# Nanobody variants against Actin-binding Rho-activating protein

The starting design is a nanobody (VHH) that lies along a helix of Actin-binding Rho-activating protein, using framework residues as well as its CDR loops.

Target sequence, possibly a single domain: MDDAHSHVSREVLELCLVIRQIGKSQEDGRAAVEFGRLFEHYVTISNKVVGVLLRARRQGLVHFEGEMLWQGRDDHVLIMLL

Starting design: QVQLVETGGGLVQPGGSLRLSCTASGFSLDSPGNFWVRQAPGKGLEWLSGIEGEDGTISYARSVKGRFTISRDNAKNTLYLQMNSLQPDDTAVYFCVKLIIDRSTGGYSVYWGQGTQVTVSS

Here is the predicted structure of the unmutated complex.
């Protein structure tokens, strides 16, 4: 079911565009980027990137492991665009 | 002044075609980070296609692959979306979006056009 993709806010869409631009293609064609690298692009403009990522995961737009993301500890966690 | 202007929208019958244009002023479109996005009435935003990554890879949403074609004319500083086999579900406002990554600061900027209306109806 792809219904989650029909209801995205501008903030969530823009996050997905950043992942598309800076991420790397995986074997299945999906874009993925490490959290630390994504965070670097948000730290000067938005300090809410973890909240946007959690919403994007709830909406089925990205996948990543763990209940929360912490800068430093989770820098190598892969964010996969679905 | 930085500006994106979409043109080419309009009313078409099902099965018809349209070509959308997005002309940039104040900056160049010849770098990657160029996207088409749409918003249907009463719905959220949907990514459709982009020229993405450092190498300018072209990608399409599953809903439009095979029907829509993104292209760019750097001499005219213009991004295009050729839309074929249009159906009522394609009715939406279509936006051109430019993403610029600032490598020196790590930040980014996103520029949106005003949008152009596409209506597919009998």
């Amino acid at each position: 079911m792809d219904d989650a993709h029909s209801h995205v806010s501008r903030e969530v869409l823009e996050l997905c565009l950043v992942i598309r631009q800076i991420g790397k293609s995986q074997e299945d064609g999906r874009a993925a980027v490490e959290f630390g690298r994504l965070f670097e692009h948000y730290v000067t403009i938005s300090n809410k990137v973890v909240g946007v990522l959690l919403r994007a995961r709830r909406q089925g737009l990205v996948h990543f492991e763990g209940e929360m993301l912490w800068q430093g500890r989770d820098d190598h966690v892969l964010i996969m665009l679905l | 002044q930085v500006q994106l202007v979409e043109t080419g929208g309009g009313l078409v019958q099902p099965g018809g075609s349209l070509r959308l244009s997005c002309t940039a002023s104040g900056f160049s479109l010849d770098s990657p980070g160029n996207f088409w996005v749409r918003q249907a009435p009463g719905k959220g935003l949907e990514w459709l296609s982009g020229i993405e990554g450092e190498d300018g890879t072209i990608s399409y949403a599953r809903s439009v692959k095979g029907r829509f074609t993104i292209s760019r004319d750097n001499a005219k500083n213009t991004l295009y979306l050729q839309m074929n086999s249009l159906q009522p579900d394609d009715t939406a406002v279509y936006f051109c979006v430019k993403l610029i990554i600032d490598r020196s600061t790590g930040g980014y900027s996103v520029y949106w056009g005003q949008g152009t209306q596409v209506t597919v109806s009998s």

All structures and outcomes here are computed, so the rankings reflect predicted interface quality and not measured affinity. Numbering is sequential along each chain and follows no antibody scheme.

Framework residues V37, L45 and W112 gather around target L13, and the L45 backbone pairs with that of target V8. Binder F35 and W47 cover target L17, while binder E52 forms a salt bridge with target R20. CDR3 reaches from target E14 and V18 across to target H41, Y42 and I45. This design is the first reference, and each mutant is built on the reference current at the time.

## 1. Position 33

The substitution is G to D at position 33, in CDR1, where the glycine backbone hydrogen-bonds to target Q21. Predicted affinity falls, and the reference stays. The mutant cannot be placed reliably on the target, so a cost for burying charge beside the helix is only a guess.

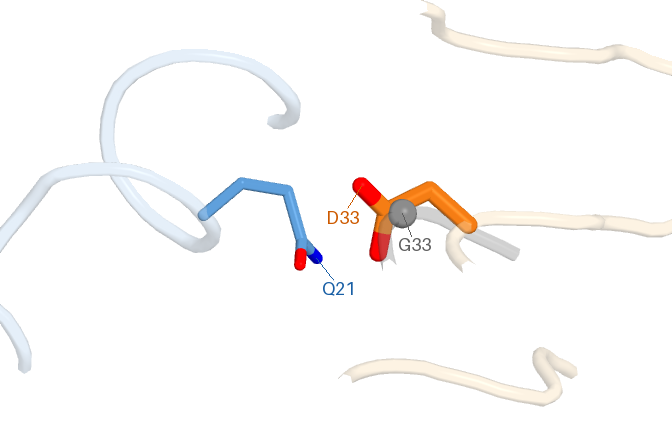
G to D at position 33 beside target Q21, with the old residue in gray, the new in orange and the target in blue. Throughout, dashed lines are the polar contacts of just the one model drawn; the discussion ignores those that don't recur across predictions.

## 2. Positions 33 and 107

This mutant combines G to N at position 33 with G to S at position 107. Binder G33 bonds to target Q21, and G107 in CDR3 grazes target H41, T44 and I45. It comes out far behind in the prediction. With no dependable model of the complex, this mutant alone cannot show which substitution is responsible.

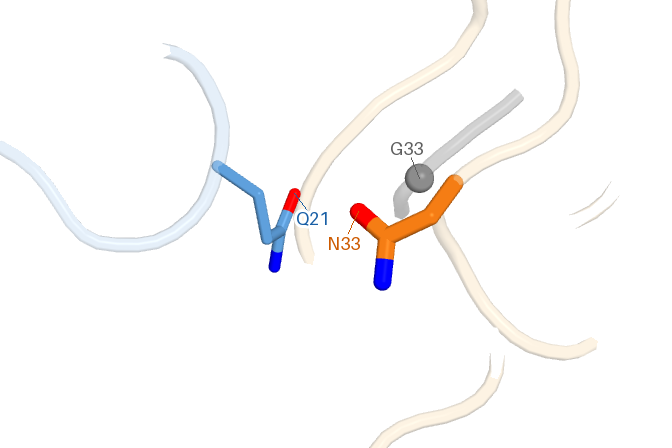
G to N at position 33, next to target Q21.

## 3. Position 101

The change is I to F at position 101, a CDR3 residue resting against target I22 and H41. The mutant is far inferior by the score, and its placement is uncertain. A rigid aromatic ring may not fit the space that holds the smaller, branched isoleucine.

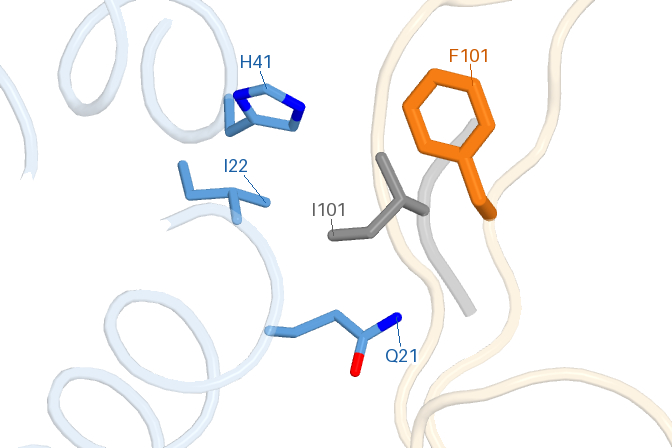
I to F at position 101, overlaid on the reference pose near target Q21, I22 and H41.

## 4. Positions 32, 53 and 105

The substitutions are P to T at position 32, G to W at position 53 and T to N at position 105. Binder P32 brushes target Q21, the G53 backbone in CDR2 bonds to it, and binder T105 skims target T44.

Predicted affinity is essentially unchanged, so nothing is kept. T32 hydrogen-bonds to target Q21, and W53 retains the backbone bond while spreading over target R20, G23, K24, S25 and A31. N105 makes no lasting contact. The contacts do not explain why a wider footprint brings no gain.

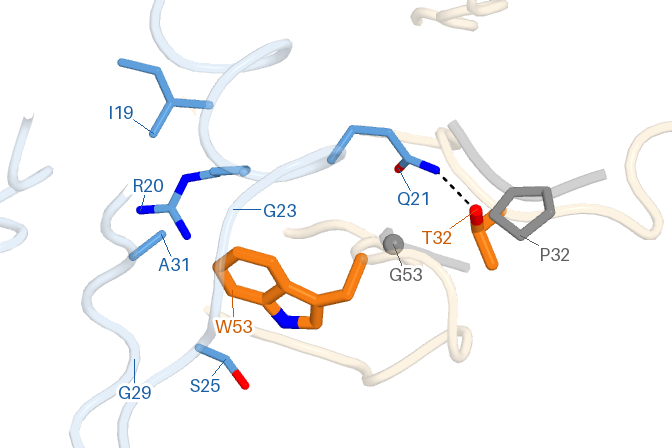
G to W at position 53 and P to T at position 32, near target R20, Q21, G23, S25 and A31.

## 5. Positions 33 and 35

Here G to Y at position 33 accompanies F to N at position 35. The glycine bonds to target Q21, and the phenylalanine lies on target L17. The mutant draws level in the prediction, and the reference stands.

Y33 leans on target Q21, and N35 hydrogen-bonds to it while still touching target L17. These gains may offset the loss of the G53 bond to target Q21 and the I101 contact with target I22.

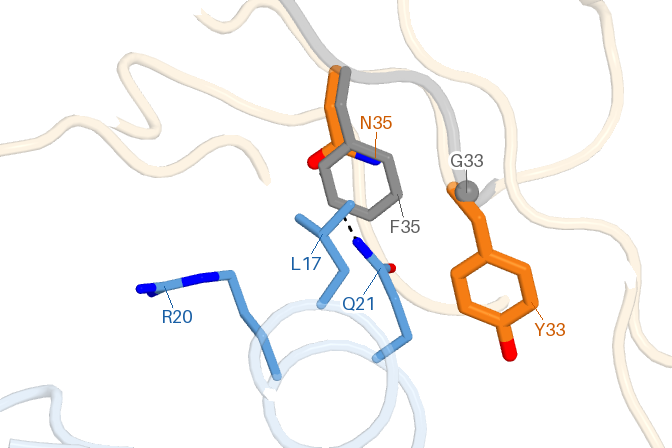
F to N at position 35 and G to Y at position 33, with target L17, R20 and Q21.

## 6. Positions 59, 97 and 106

This mutant carries S to T at position 59, V to F at position 97 and G to I at position 106. The old contacts are all faint: S59 with target R20, V97 with target L17, and G106 with target E40 and H41.

By the score it is about equal, and it is not retained. T59 stays marginal, F97 meets target E14 and L17, and I106 reaches target T44. Binder G33 loses its bond to target Q21, which may cancel the added packing.

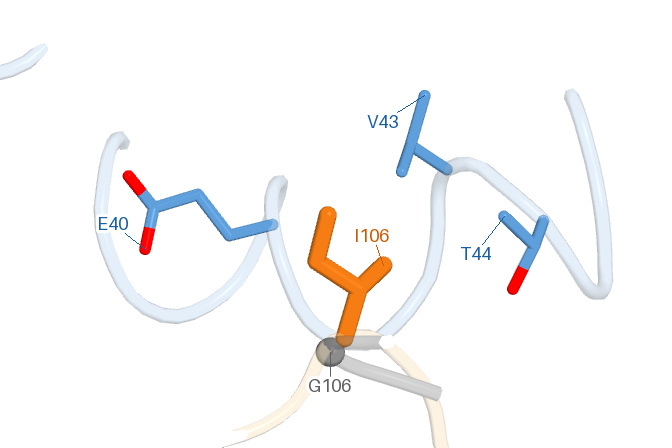
G to I at position 106, with target E40, V43 and T44.

## 7. Positions 35 and 110

F to T at position 35 comes with V to Y at position 110, replacing residues that rest on target L17 and E14, respectively. Predicted affinity holds about steady, leaving the reference in place.

T35 still touches target L17, and Y110 covers target E14 and V18. Other contacts shift, and the E52 salt bridge to target R20 disappears, so gains and losses plausibly balance.

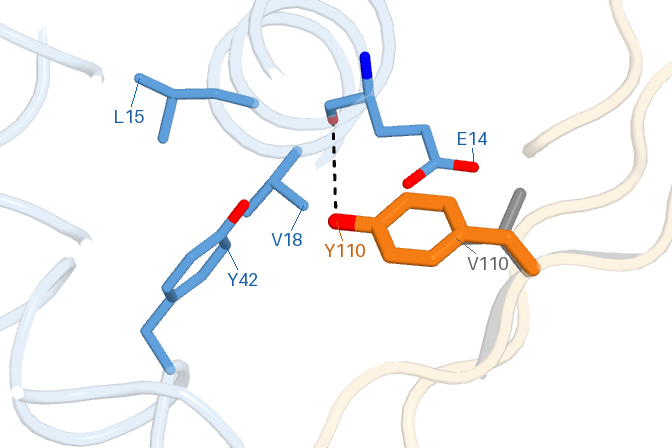
V to Y at position 110, with target E14, L15, V18 and Y42.

## 8. Positions 33, 35 and 99

The substitutions are G to T at position 33, F to S at position 35 and L to V at position 99. In the reference, G33 bonds to target Q21, F35 covers target L17, and L99 in CDR3 sits on target V18 and Q21.

The mutant comes out behind in the prediction. T33 touches target Q21, S35 hardly reaches target L17, and V99 trades target V18 for L17. Thinner hydrophobic cover on the helix may contribute, as may the lost bond between binder G53 and target Q21.

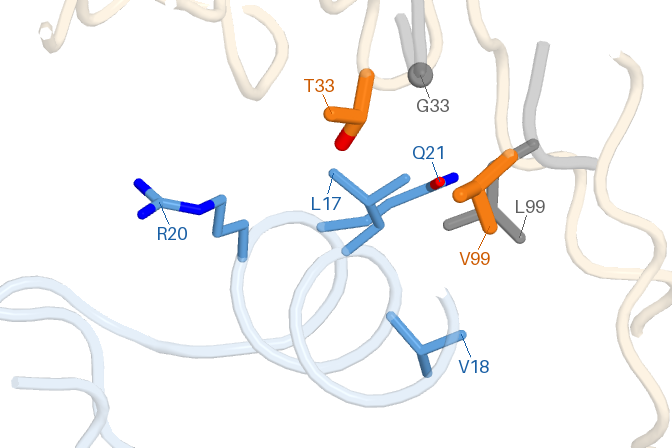
L to V at position 99 and G to T at position 33, with target L17, V18, R20 and Q21.

## 9. Positions 99 and 110

L to G at position 99 is paired with V to W at position 110. The leucine contacts target V18 and Q21, and the valine contacts target E14. The prediction is roughly a tie, and the reference remains.

G99 has no stable contact, while W110 spans target E14, L17 and V18. The large indole may make up for the missing leucine by covering part of the same surface.

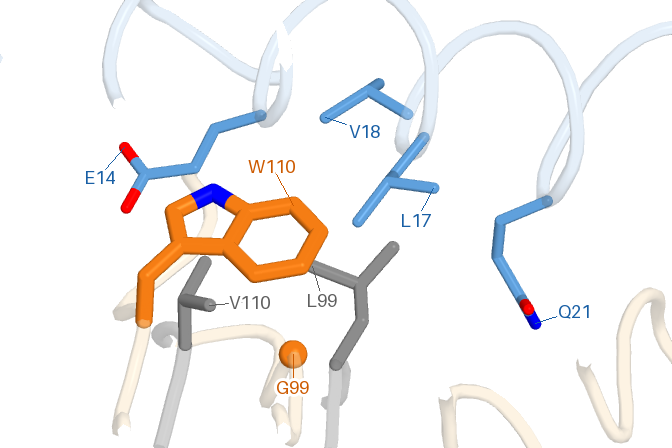
V to W at position 110 and L to G at position 99, with target E14, L17, V18 and Q21.

## 10. Position 107

G to S at position 107 now appears alone, replacing the glycine that grazes target H41, T44 and I45. Predicted affinity rises, and this mutant becomes the reference.

S107 hydrogen-bonds to the backbone of target E40, and its neighbour Y108 shifts from target Y42 toward target Q21 and I22. Serine probably anchors a flexible stretch of CDR3. The result also points to N33 as the likely liability in mutant 2.

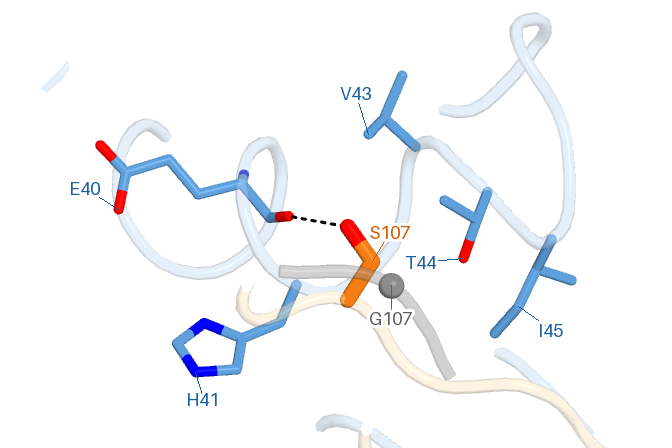
G to S at position 107, with target E40, H41, T44 and I45.

## 11. Positions 99 and 106

The changes are L to Y at position 99 and G to Y at position 106. L99 now touches target L17, V18 and Q21, and the G106 backbone bonds to target H41. The mutant is inferior by the score.

Y99 gains a hydrogen bond to target H41 but leaves target L17, and Y106 only skims target V43 and T44. The backbone bonds from binder positions 106 and 108 to target H41 are gone, suggesting that the added bulk unseats the loop.

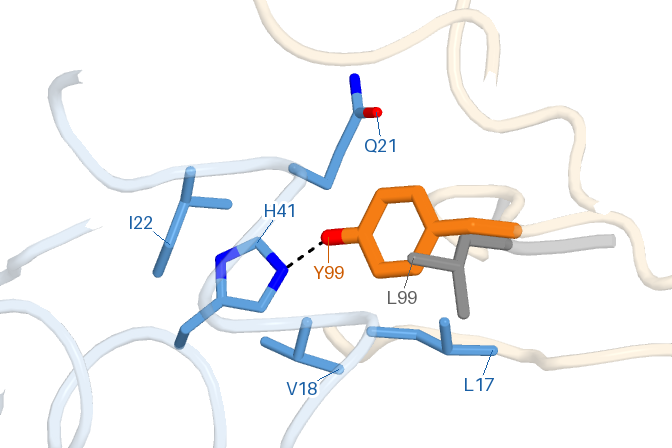
L to Y at position 99, with target L17, V18, Q21 and H41.

## 12. Positions 52, 53 and 108

This mutant has E to H at position 52, G to S at position 53 and Y to P at position 108. E52 pairs with the charge of target R20, and G53 bonds to target Q21. Y108 lies against target V18, Q21, I22 and H41, sharing a backbone hydrogen bond with the last.

It comes out ahead in the prediction, and all three substitutions carry forward. H52 rests on target R20 and Q21, S53 makes no persistent contact, and P108 nestles among target V18, H41, Y42 and I45. Binder S107 now bonds to target T44. Proline may stiffen the loop against this largely hydrophobic patch, though its effect is not isolated.

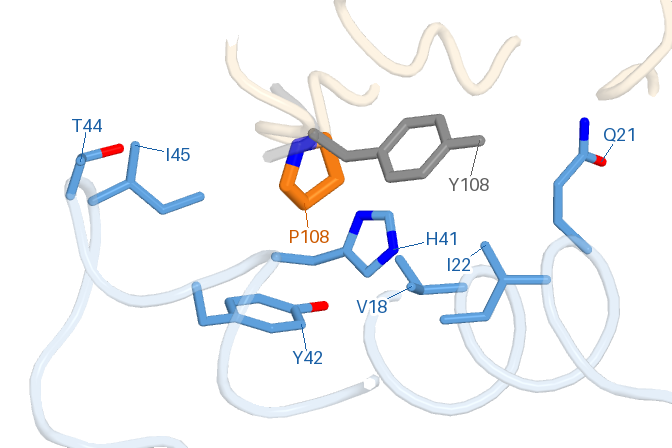
Y to P at position 108, with target V18, H41, Y42 and I45.

## 13. Positions 32, 59 and 107

The substitutions are P to L at position 32, S to E at position 59 and S to R at position 107. P32 and S59 lightly touch target Q21 and R20, respectively, while S107 bonds to target T44 and contacts target I45.

Predicted affinity falls steeply. L32 stays peripheral, and E59 gains a salt bridge to target R20. R107 still touches target I45 but lacks the serine's hydrogen bond, and binder P108 loses target I45. A long side chain at 107 may disturb the loop's fit, although the other changes could contribute.

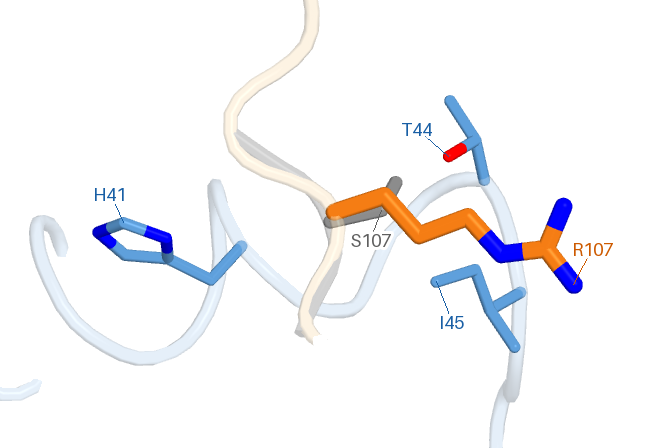
S to R at position 107, with target H41, T44 and I45.

## 14. Positions 32, 35 and 110

P to T at position 32 joins F to L at position 35 and V to W at position 110. P32 brushes target Q21, F35 covers target L17, and V110 meets target E14. The mutant finishes behind in the prediction.

T32 has no lasting contact, and L35 stays on target L17. W110 bonds to the backbone of target E14 and extends over target V18, Y42 and I45. It may crowd binder P108, which uses that patch and loses target H41. Binder W47 also leaves target L17.

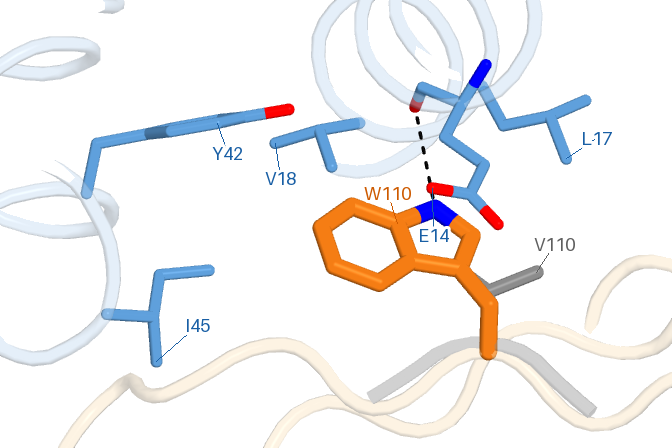
V to W at position 110, with target E14, V18, Y42 and I45.

## 15. Positions 53 and 106

Here S to G at position 53 comes with G to R at position 106. S53 has no regular partner, and the G106 backbone bonds to target H41. The mutant is superior by the score and becomes the reference.

G53 regains its backbone bond to target Q21. R106 keeps the bond to target H41 and also lies against that residue, as does binder I101. Either the restored bond or the closer packing could account for the gain.

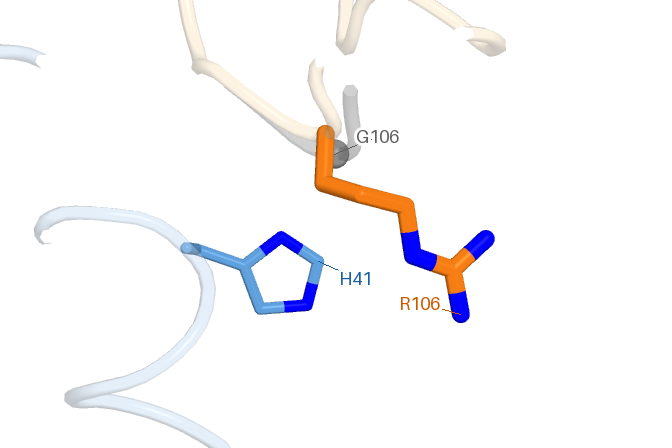
G to R at position 106, beside target H41.

## 16. Positions 53, 106 and 108

The changes are G to F at position 53, R to Y at position 106 and P to G at position 108. G53 bonds to target Q21, R106 holds target H41, and P108 sits among target V18, H41, Y42 and I45.

Predicted affinity falls sharply. F53 only grazes target R20 and Q21, and Y106 moves to target E40. G108 makes backbone bonds to target H41 and T44 without the proline's packing. Binder W47 also leaves target L17 and R20, which suggests a disturbance across the interface.

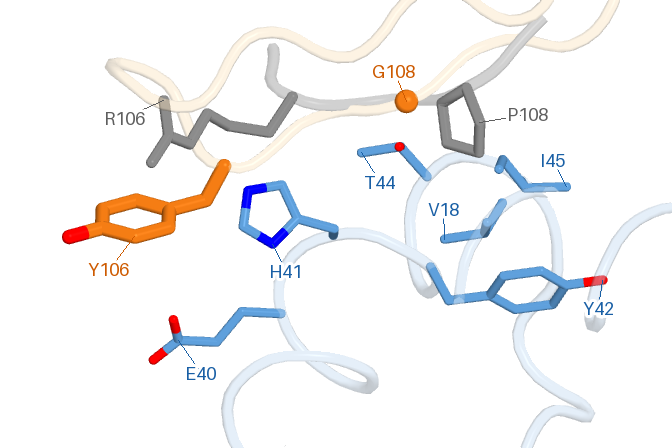
P to G at position 108 and R to Y at position 106, with target V18, E40, H41, Y42, T44 and I45.

## 17. Positions 33, 105 and 106

This mutant carries G to Y at position 33, T to N at position 105 and R to S at position 106. G33 and T105 make glancing contact with target Q21 and T44, respectively, and R106 bonds to and rests on target H41.

It is far inferior by the score and yields no trustworthy pose. Y33 and N105 each appear in earlier neutral mutants, which casts some suspicion on S106, but the backgrounds differ and the cause is unresolved.

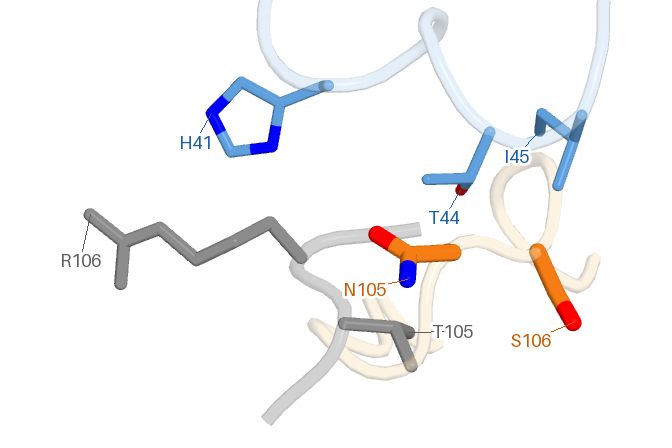
R to S at position 106 and T to N at position 105, overlaid on the reference pose near target H41, T44 and I45.

## 18. Positions 99 and 107

L to I at position 99 is combined with S to L at position 107. L99 lies on target V18 and Q21, while S107 bonds to target T44 and touches target I45. The mutant comes out far behind in the prediction.

I99 exchanges target Q21 for L17, L107 scarcely reaches target H41 and T44, and binder P108 loses target I45. The resemblance to mutant 13 suggests that losing the small, hydrogen-bonding serine matters, though I99 may share the cost.

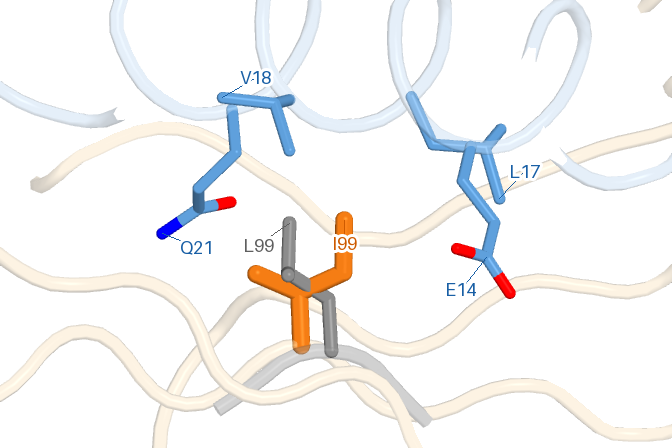
L to I at position 99, with target E14, L17, V18 and Q21.

## The resulting design

Mutant 15 is the best overall, with a confidently modelled interface and a predicted affinity far above that of the start. It carries E to H at position 52, G to R at position 106, G to S at position 107 and Y to P at position 108.

Final sequence: QVQLVETGGGLVQPGGSLRLSCTASGFSLDSPGNFWVRQAPGKGLEWLSGIHGEDGTISYARSVKGRFTISRDNAKNTLYLQMNSLQPDDTAVYFCVKLIIDRSTRSPSVYWGQGTQVTVSS

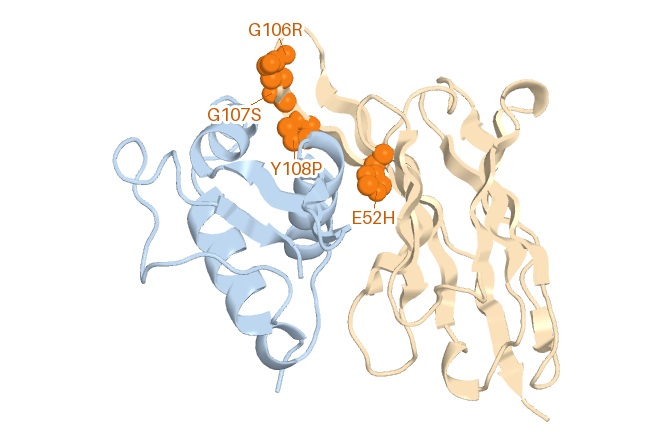
The whole final complex, with the target in pale blue, the binder in pale orange and side chains that differ from the start as orange spheres.

## What this target wants from a binder

The predictions favor hydrophobic cover along the target helix: binder V37 and W112 on target L13, F35 and W47 on target L17, and L99 on target V18. Hydrogen bonds flank this strip, from the L45 backbone to target V8, from W112 to target E14, and from the G53 backbone to target Q21. Histidine at binder position 52 can engage target R20 without a salt bridge.

In CDR3, they favor a close fit to the target stretch from H41 to I45. Binder I101 and R106 lie against target H41, a small polar serine at 107 bonds to target T44, and a compact proline at 108 sits among target V18, Y42 and I45. Of the retained substitutions, only the serine shows its benefit in isolation.

The predictions disfavor aspartate at binder position 33 and phenylalanine at 101. Combined mutants also argue, less directly, against asparagine at 33, bulky residues at 107 and glycine at 108. Large aromatics at 53 or 110 bring no predicted gain in the combinations tried, even where they cover more of the target.